Designing an antibody Fv against a DUF2442 domain-containing protein

The target, a DUF2442 domain-containing protein: MYLAIMNVKPLIDYQLLLTFENGEKRIFDMKPYLDKGIFKELKDEKKFKSVRVSFDSIEWCNQADIDPEVLYEKSVKYSLQ

The starting Fv: VH: QVQLQESGPGLVKPSETLSLTCTVSGFSHSNLIIHWVRQAPGKGLEWLGVIGRNGRKKYNTPFTSRLTISVDTSKNQFSLKLSSVTAADTAVYYCARARTRILEHWGQGTLVTVSS VL: EIVLTQSPDFQSVTPKEKVTITCRASQSIISSLHWYQQKPDQSPKLLIKHASTLMSGIPSRFSGSGSGTDFTLTINSLEAEDAATYYCQQTVIRPRTFGQGTKLEIK

Folding the sequences together gives this model.
């Protein structure tokens, strides 16, 4: 399902709080990606925290990004409870 | 139903500036993202850059000194300017609309020849 | 920059045969690999996104597989209209890069 990213907040333990264009908030875990390709650089916490909304998704300072469909499909609902 | 149409001069002299326009219609999303890609005759595809409707843009590294991509939101027109052209810049130039960072809709392309 | 290397560069094929095209990335792109078809004098057309997801309206004889660095586009029973050049593209990092292309011709 395609939903653009409206906001991203880096959390502890390499997690991301994502807000999608439909208002949903979801948690995306980056840990499964940290041993793969360009994403290895994001083990550096300063680089991980550089994440920002870019175009319809997110990007880091090293120019890596992730497709918004992947972000939605591989994330879990954010629960305040 | 998204339609993209490139337009431009067809022939440009060496050292001058290549200037193209992409007009976009038939879209229903506010987050319009346009990529420029070129293809030299008989060669592969080369990504030039991307621009969002809000004017945020990124260029492929070799082109950062010569390439300008812009948008006129009142006309839904996207523009490309490439300065100081040489014969190596002869190509078909495409604009393409990305919806998932993937180029779903392409214009039909416009050939630009750089020749004296 | 991530380099994508396709194989073969060119293949002459017979209708109804199974055709396999490969794309190898210089580093892991996970599954952010997409396939395009370009027929002579036409714009590229997106066939497969995210390595294996077939786009709406694309015939089921097309399929994609792979992850990490090695990816495959398969045409299970080639049709004459499948004569085209095929390109892979990665979207894990900017600049977006394409493979050099694989041209299929009918024998």
């Amino acid at each position: 399902m395609y939903l653009a990213i409206m906001n991203v907040k880096p959390l502890i333990d390499y997690q991301l709080l994502l807000t999608f264009e439909n208002g949903e908030k979801r948690i995306f875990d980056m840990k499964p990606y940290l041993d793969k390709g360009i994403f290895k650089e994001l083990k550096d916490e300063k680089k991980f925290k550089s994440v920002r909304v870019s175009f319809d998704s997110i990007e880091w300072c090293n120019q890596a990004d992730i497709d918004p469909e992947v972000l939605y499909e591989k994330s879990v609902k954010y629960s305040l409870q | 139903q998204v339609q993209l149409q490139e337009s431009g001069p067809g022939l440009v002299k060496p050292s001058e500036t290549l200037s193209l326009t992409c007009t976009v219609s038939g879209f229903s999303h506010s987050n319009l993202i346009i990529h420029w890609v070129r293809q030299a005759p008989g060669k592969g595809l080369e990504w030039l850059g991307v621009i969002g409707r809000n004017g945020r843009k990124k260029y492929n590294t070799p082109f950062t000194s010569r390439l300008t991509i812009s948008v006129d939101t009142s006309k839904n027109q996207f523009s490309l300017k490439l300065s100081s052209v040489t014969a190596a810049d002869t190509a078909v130039y495409y604009c393409a609309r990305a919806r998932t960072r993937i180029l779903e809709h392409w214009g039909q392309g416009t050939l630009v020849t750089v020749s004296s | 920059e991530i380099v994508l290397t396709q194989s073969p560069d060119f293949q002459s094929v017979t209708p109804k045969e199974k055709v396999t095209i490969t794309c190898r990335a210089s580093q892991s792109i996970i599954s952010s690999l997409h396939w395009y078809q370009q027929k002579p004098d036409q714009s590229p057309k997106l066939l497969i996104k995210h390595a294996s997801t077939l786009m709406s309206g694309i015939p089921s004889r097309f399929s994609g597989s792979g992850s990490g660095t090695d990816f495959t586009l398969t045409i299970n029973s080639l049709e004459a209209e499948d004569a085209a050049t095929y390109y892979c593209q990665q979207t894990v990092i900017r600049p977006r890069t394409f493979g050099q292309g694989t041209k299929l011709e009918i024998k």

HC and LC mark residues of the binder's heavy and light chains, and residues without either label belong to the target. Numbering runs sequentially along each chain and follows no antibody scheme.

The site combines nonpolar patches with acidic ones. In the starting design, target F55 lies against HC I33, HC V50, HC R56 and HC K58, while target Y33, I38 and F39 meet the light-chain loops. Among the acidic residues, E59, D65 and E69 form salt bridges with the binder, and D67 makes a hydrogen bond with LC H50.

Each step mutates the parent, meaning the best design so far, and is judged against it. The structures and binding effects, however plausible, are computed predictions and have not been measured.

1. LC V92→H is predicted to leave the binder's hold on the target looser than the parent's. In CDR-L3, the valine rests against target F39 and shares a backbone hydrogen bond with D65. Histidine touches both I38 and F39, but that bond is gone. LC Q27 also loses its hydrogen bond to the I38 backbone, and LC I30 parts from Y33, which suggests that the larger side chain disturbs the seating of the neighbouring loop. The valine stays.

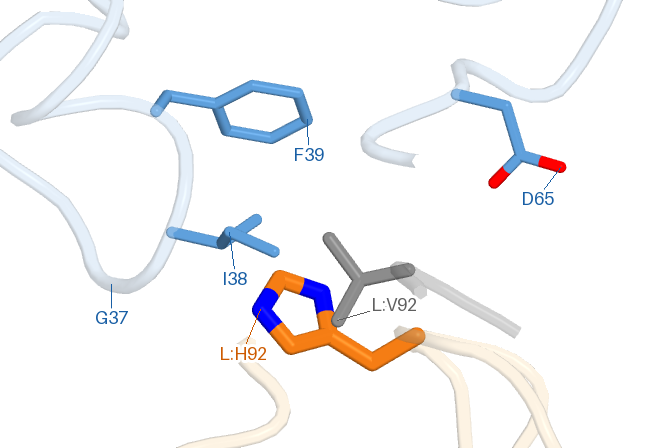
LC V92→H, with the old side chain in gray, the new one in orange, and target G37, I38, F39 and D65 in blue. These views use one predicted model apiece and draw its polar contacts as dashes; some don't hold up in repeat predictions, and the text doesn't count them.

2. LC R94→W is a large gain for predicted binding. The CDR-L3 arginine forms salt bridges with target E59 and D65. Tryptophan gives these up, lies against F55, E59 and Q63, and hydrogen-bonds to D65, while the backbone bond to Q63 persists. HC R101 also picks up a hydrogen bond to the F55 backbone. Burying a charge means stripping away its water, a cost that salt bridges do not always repay, so a largely nonpolar residue may suit this spot better. This variant becomes the parent.

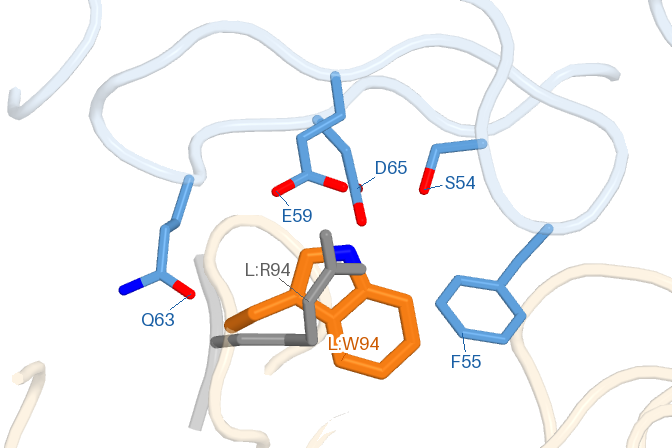
LC R94→W with target S54, F55, E59, Q63 and D65.

3. The HC V50→D variant is modelled to engage the target less strongly than the parent does. Both side chains at this CDR-H2 position touch target F55, but aspartate puts a charge against a nonpolar ring, on a surface that is already acidic. That mismatch probably explains the loss. New interactions of HC T100 and HC R101 with D56 do not make up for it, and HC R101 also loses its bond to the F55 backbone and its contact with D67. The mutation is dropped.

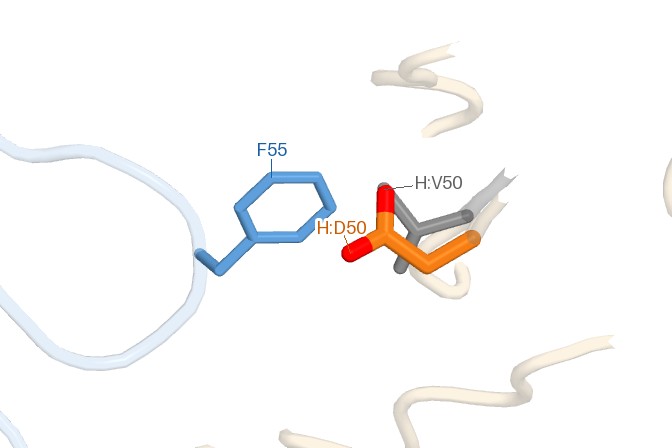
HC V50→D beside target F55.

4. The prediction for HC K57→I is no appreciable change in binding. The CDR-H2 lysine only grazes target F55, and isoleucine does the same. Adding hydrophobic surface near an aromatic residue seems to achieve little when the side chain is not placed to press against it. The parent keeps its lysine.

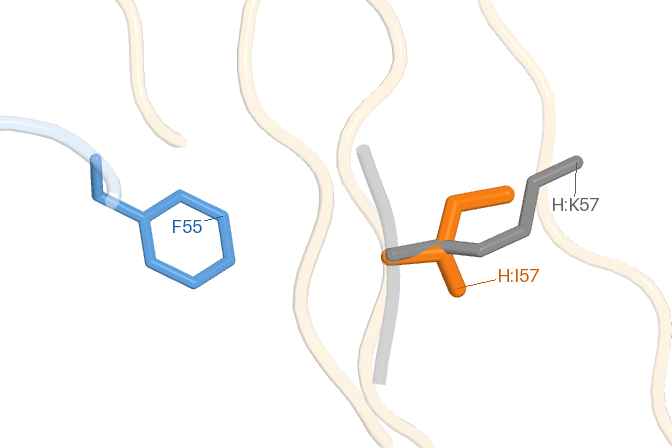
HC K57→I with target F55.

5. LC R96→K leaves the computed hold on the target about as it was. Lysine preserves the salt bridge from this CDR-L3 position to target D65, so either positive group appears able to serve. Elsewhere, HC R56 loses its hydrogen bond to S54 at no evident cost. With nothing gained, the arginine is retained.

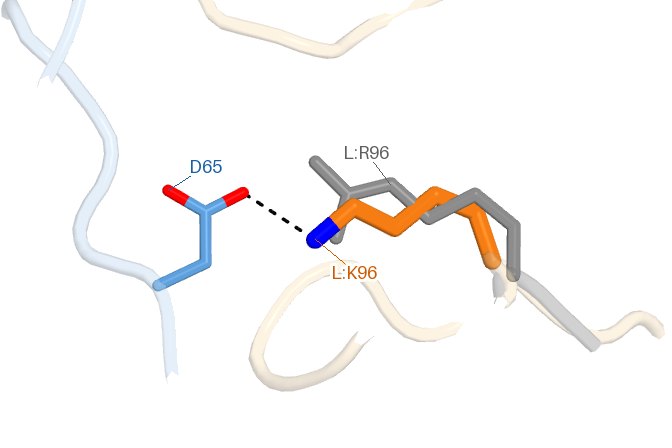
LC R96→K beside target D65.

6. HC K58→S is predicted to be binding-neutral. The CDR-H2 lysine touches target F55, pairs with E59 and hydrogen-bonds to Q63, but it also sits near the like charge of R52. Serine makes no lasting contact. Nearby, HC R56 trades its hydrogen bond with S54 for simple contact, and HC R101 exchanges its bond to the F55 backbone for a salt bridge with D56 and contact with S57. Relief from repulsion, together with these shifts, may offset what is lost. The parent is unchanged.

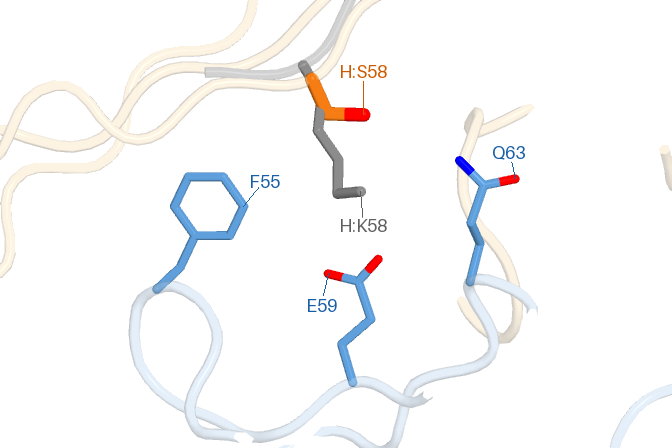
HC K58→S with target F55, E59 and Q63.

7. The HC R99→I variant is expected to engage the target about as strongly as the parent does. In CDR-H3, the arginine lies against target Y2, which isoleucine scarcely reaches. HC R101 again changes partners, gaining D56 and the I58 backbone while releasing D67 and the F55 backbone. Either the Y2 contact is worth little or the rearrangement compensates for it. The mutation is not kept.

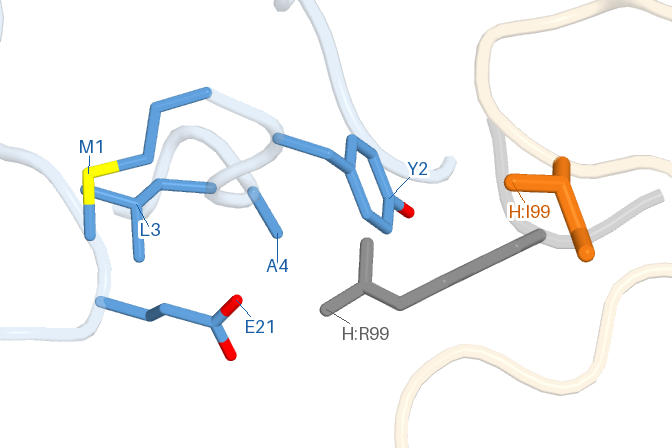
HC R99→I with target M1, Y2, L3, A4 and E21.

8. For HC H29→M, the computed verdict is essentially no change in binding. Neither histidine nor methionine keeps up a contact with the target from this CDR-H1 position. Belonging to a CDR does not by itself put a residue in the interface. The histidine stays.

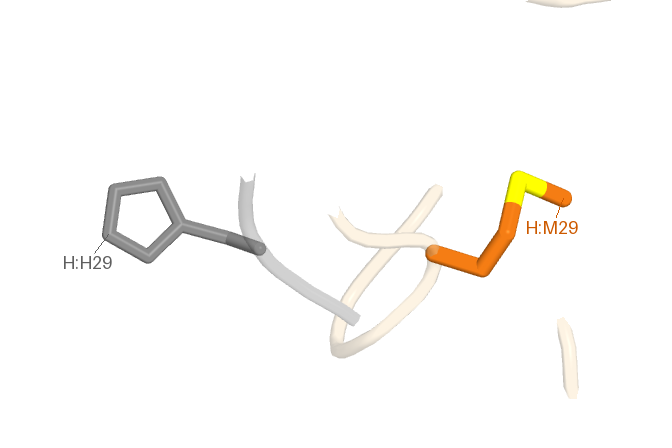
HC H29→M, with the old binder laid onto the new pose and no target residue near enough to draw.

9. LC S28→Q leaves the modelled grip much the same as the parent's. The CDR-L1 serine touches target K36, and the longer glutamine does so too without finding a new partner. HC R101 gains a contact with S57, to no apparent benefit. The serine is retained.

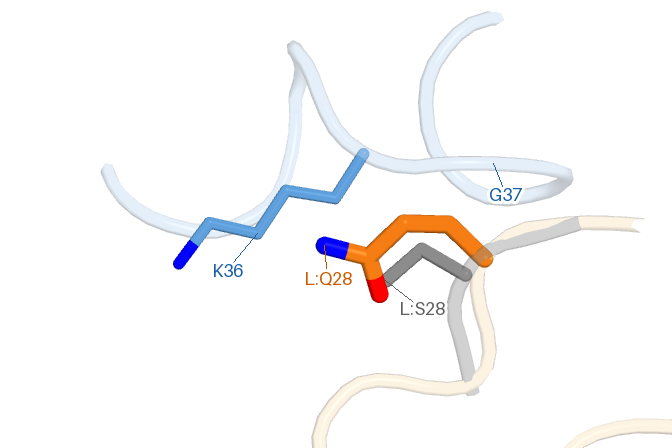
LC S28→Q beside target K36 and G37.

10. LC S28→H is neutral for predicted binding. Histidine takes over the contact with target K36, and the other contacts stay as they are. A hydroxyl, an amide and an imidazole all fare alike here, which suggests a tolerant position at the edge of the site. The parent carries on with serine.

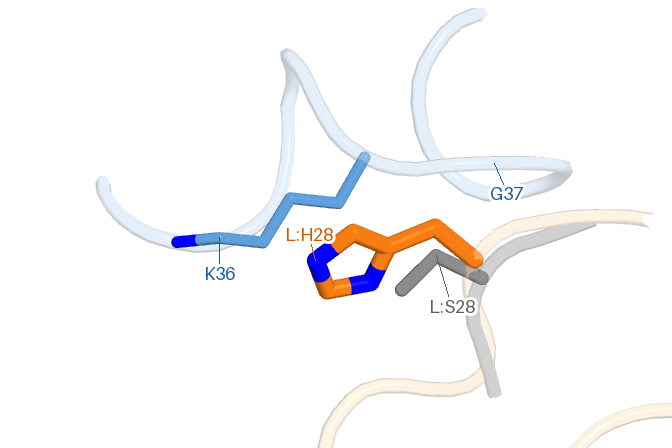
LC S28→H beside target K36 and G37.

11. The HC T100→G variant is predicted to engage the target more strongly than the parent does. The CDR-H3 threonine rests on target Y2, whereas glycine only brushes Y2, D67 and P68. The new interaction comes from its neighbour, HC R101, whose backbone now hydrogen-bonds to D67. Glycine takes little room and allows backbone angles that other residues disfavor, so it may let the loop settle where this bond can form. The new parent carries both LC W94 and HC G100.

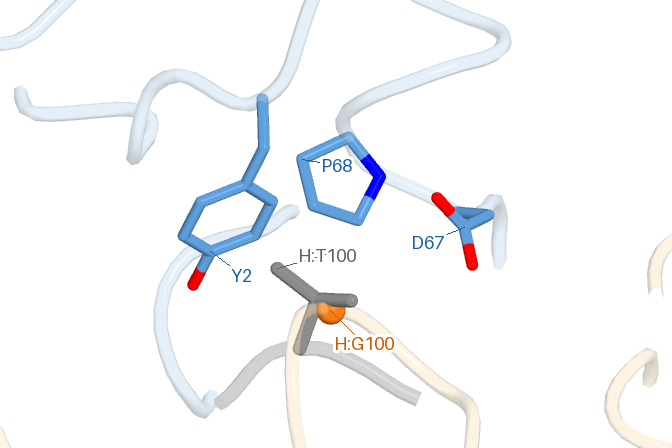
HC T100→G with target Y2, D67 and P68.

12. The binding prediction for LC I93→D is no real change. This CDR-L3 isoleucine touches target I38 and Q63. Aspartate keeps only the I38 contact, and LC W94 loses touch with E59. The contacts do not explain why aspartate is tolerated here when it is costly in place of HC V50, though greater access to water is one possibility. The isoleucine stays.

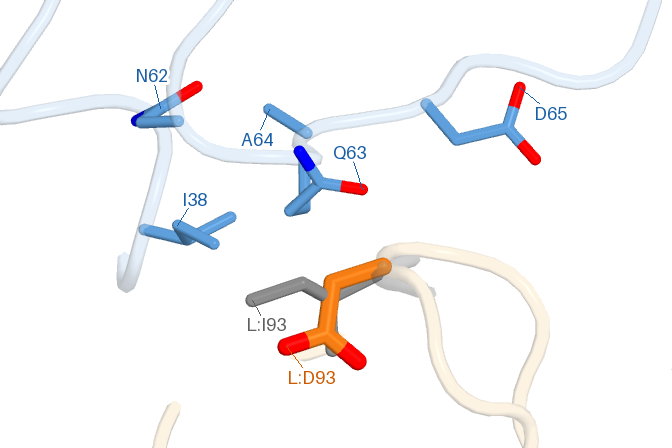
LC I93→D with target I38, N62, Q63, A64 and D65.

13. HC R101→Q leaves the predicted hold about where it was. From CDR-H3, the arginine hydrogen-bonds to the backbone of target S54 and F55, lies against F55, D65 and D67, and forms a salt bridge with D65. Glutamine gives up S54 and F55 and makes a hydrogen bond to D65 instead of the bridge, while keeping both the contact and the backbone bond with D67. HC G100 gains a backbone bond to Y2, and LC S28 parts from K36. The backbone interaction may matter more here than the charge does. The parent keeps the arginine.

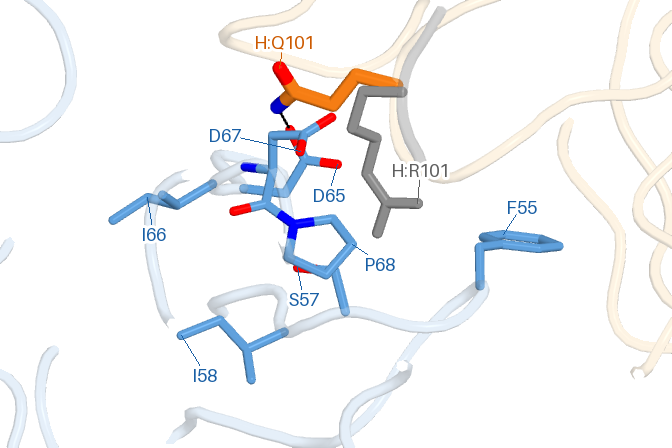
HC R101→Q with target F55, S57, I58 and D65 through P68.

14. LC W94→L is computed to be binding-neutral. In the current parent, the tryptophan lies against target F55, E59, Q63 and D65, and leucine retains only the backbone hydrogen bond to Q63. This refines the lesson of step 2. Since leucine does about as well without the ring's contacts, the earlier gain may owe more to replacing arginine with a nonpolar residue than to anything special about tryptophan. Leucine offers no advantage, so the tryptophan stays.

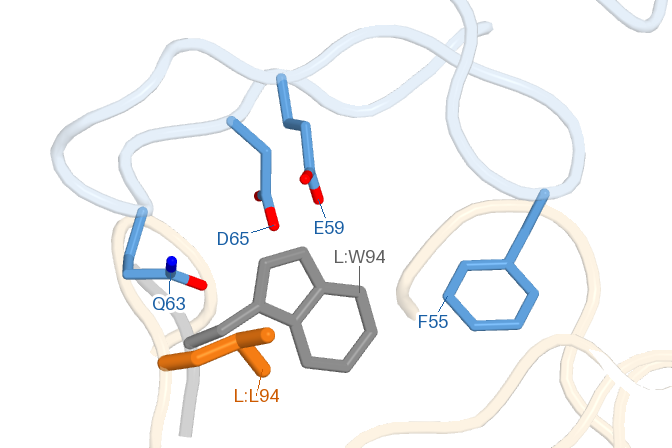
LC W94→L with target F55, E59, Q63 and D65.

15. The LC I30→L variant is modelled to bind about as strongly as the parent. Both isomers reach from CDR-L1 to target Y33, K36 and F39. This patch appears to accept an aliphatic side chain of that size wherever it branches. The isoleucine is retained.

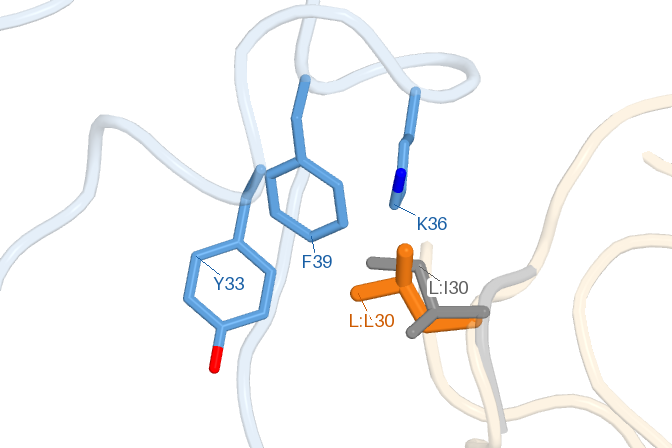
LC I30→L with target Y33, K36 and F39.

16. For LC V92→L, the prediction is a loss of binding. Leucine keeps the valine's contact with target F39 and its backbone bond with D65, and it also reaches I38, while LC S28 loses contact with K36. A broken D65 bond therefore cannot account for both this result and step 1. Histidine and leucine are both larger than valine, both touch I38, and both cost CDR-L1 some contact, so crowding is the likelier shared cause. The valine stays.

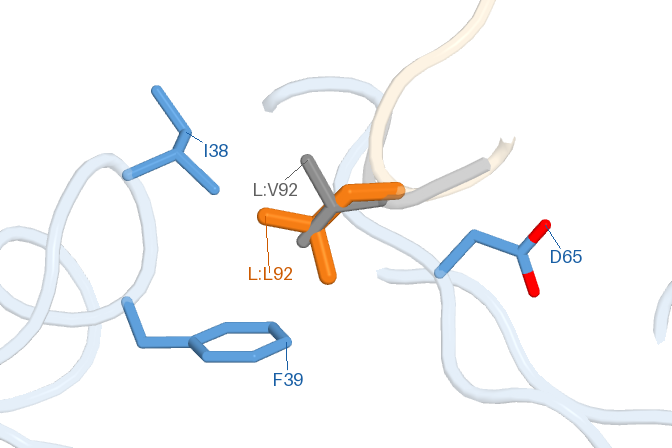
LC V92→L with target I38, F39 and D65.

The best design is the parent made in step 11. It carries LC R94→W and HC T100→G, has a confidently modelled interface, and is predicted to bind far better than the starting Fv.

Its sequence: VH: QVQLQESGPGLVKPSETLSLTCTVSGFSHSNLIIHWVRQAPGKGLEWLGVIGRNGRKKYNTPFTSRLTISVDTSKNQFSLKLSSVTAADTAVYYCARARGRILEHWGQGTLVTVSS VL: EIVLTQSPDFQSVTPKEKVTITCRASQSIISSLHWYQQKPDQSPKLLIKHASTLMSGIPSRFSGSGSGTDFTLTINSLEAEDAATYYCQQTVIWPRTFGQGTKLEIK

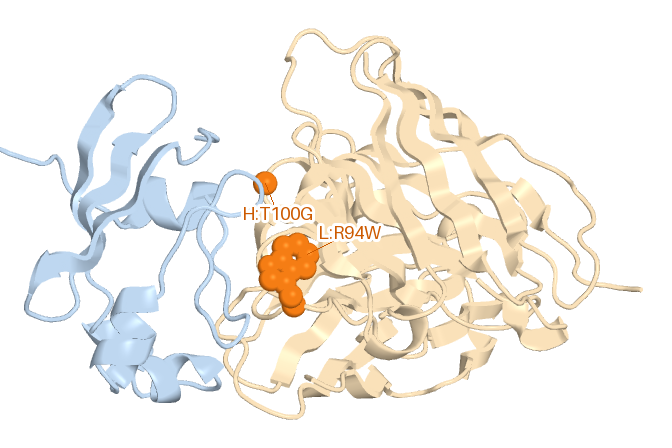
The whole final complex, with the target in pale blue, the binder in pale orange, and the side chains that differ from the start as orange spheres.

Against this target, the predictions favor a binder that covers F55 and the I38 and F39 patch with nonpolar side chains, and that uses its own backbone to hydrogen-bond with Q63, D65 and D67. At LC position 94 they favor a hydrophobic residue over arginine despite the acidic surroundings, with tryptophan and leucine doing about equally well. At HC position 100 they favor glycine, probably for the way it lets CDR-H3 approach D67. They also favor a compact valine at LC position 92 against F39, and valine over aspartate at HC position 50 against F55.

The supporting positions allow more choice. Isoleucine or leucine serves at LC position 30, and D65 can be met by arginine or lysine at LC position 96 and by arginine or glutamine at HC position 101. The single mutations tried at HC positions 29, 57, 58 and 99 and LC positions 28 and 93 make little predicted difference. The predictions argue against extra bulk at LC position 92, a negative charge at HC position 50, and keeping a charged residue merely because it forms salt bridges.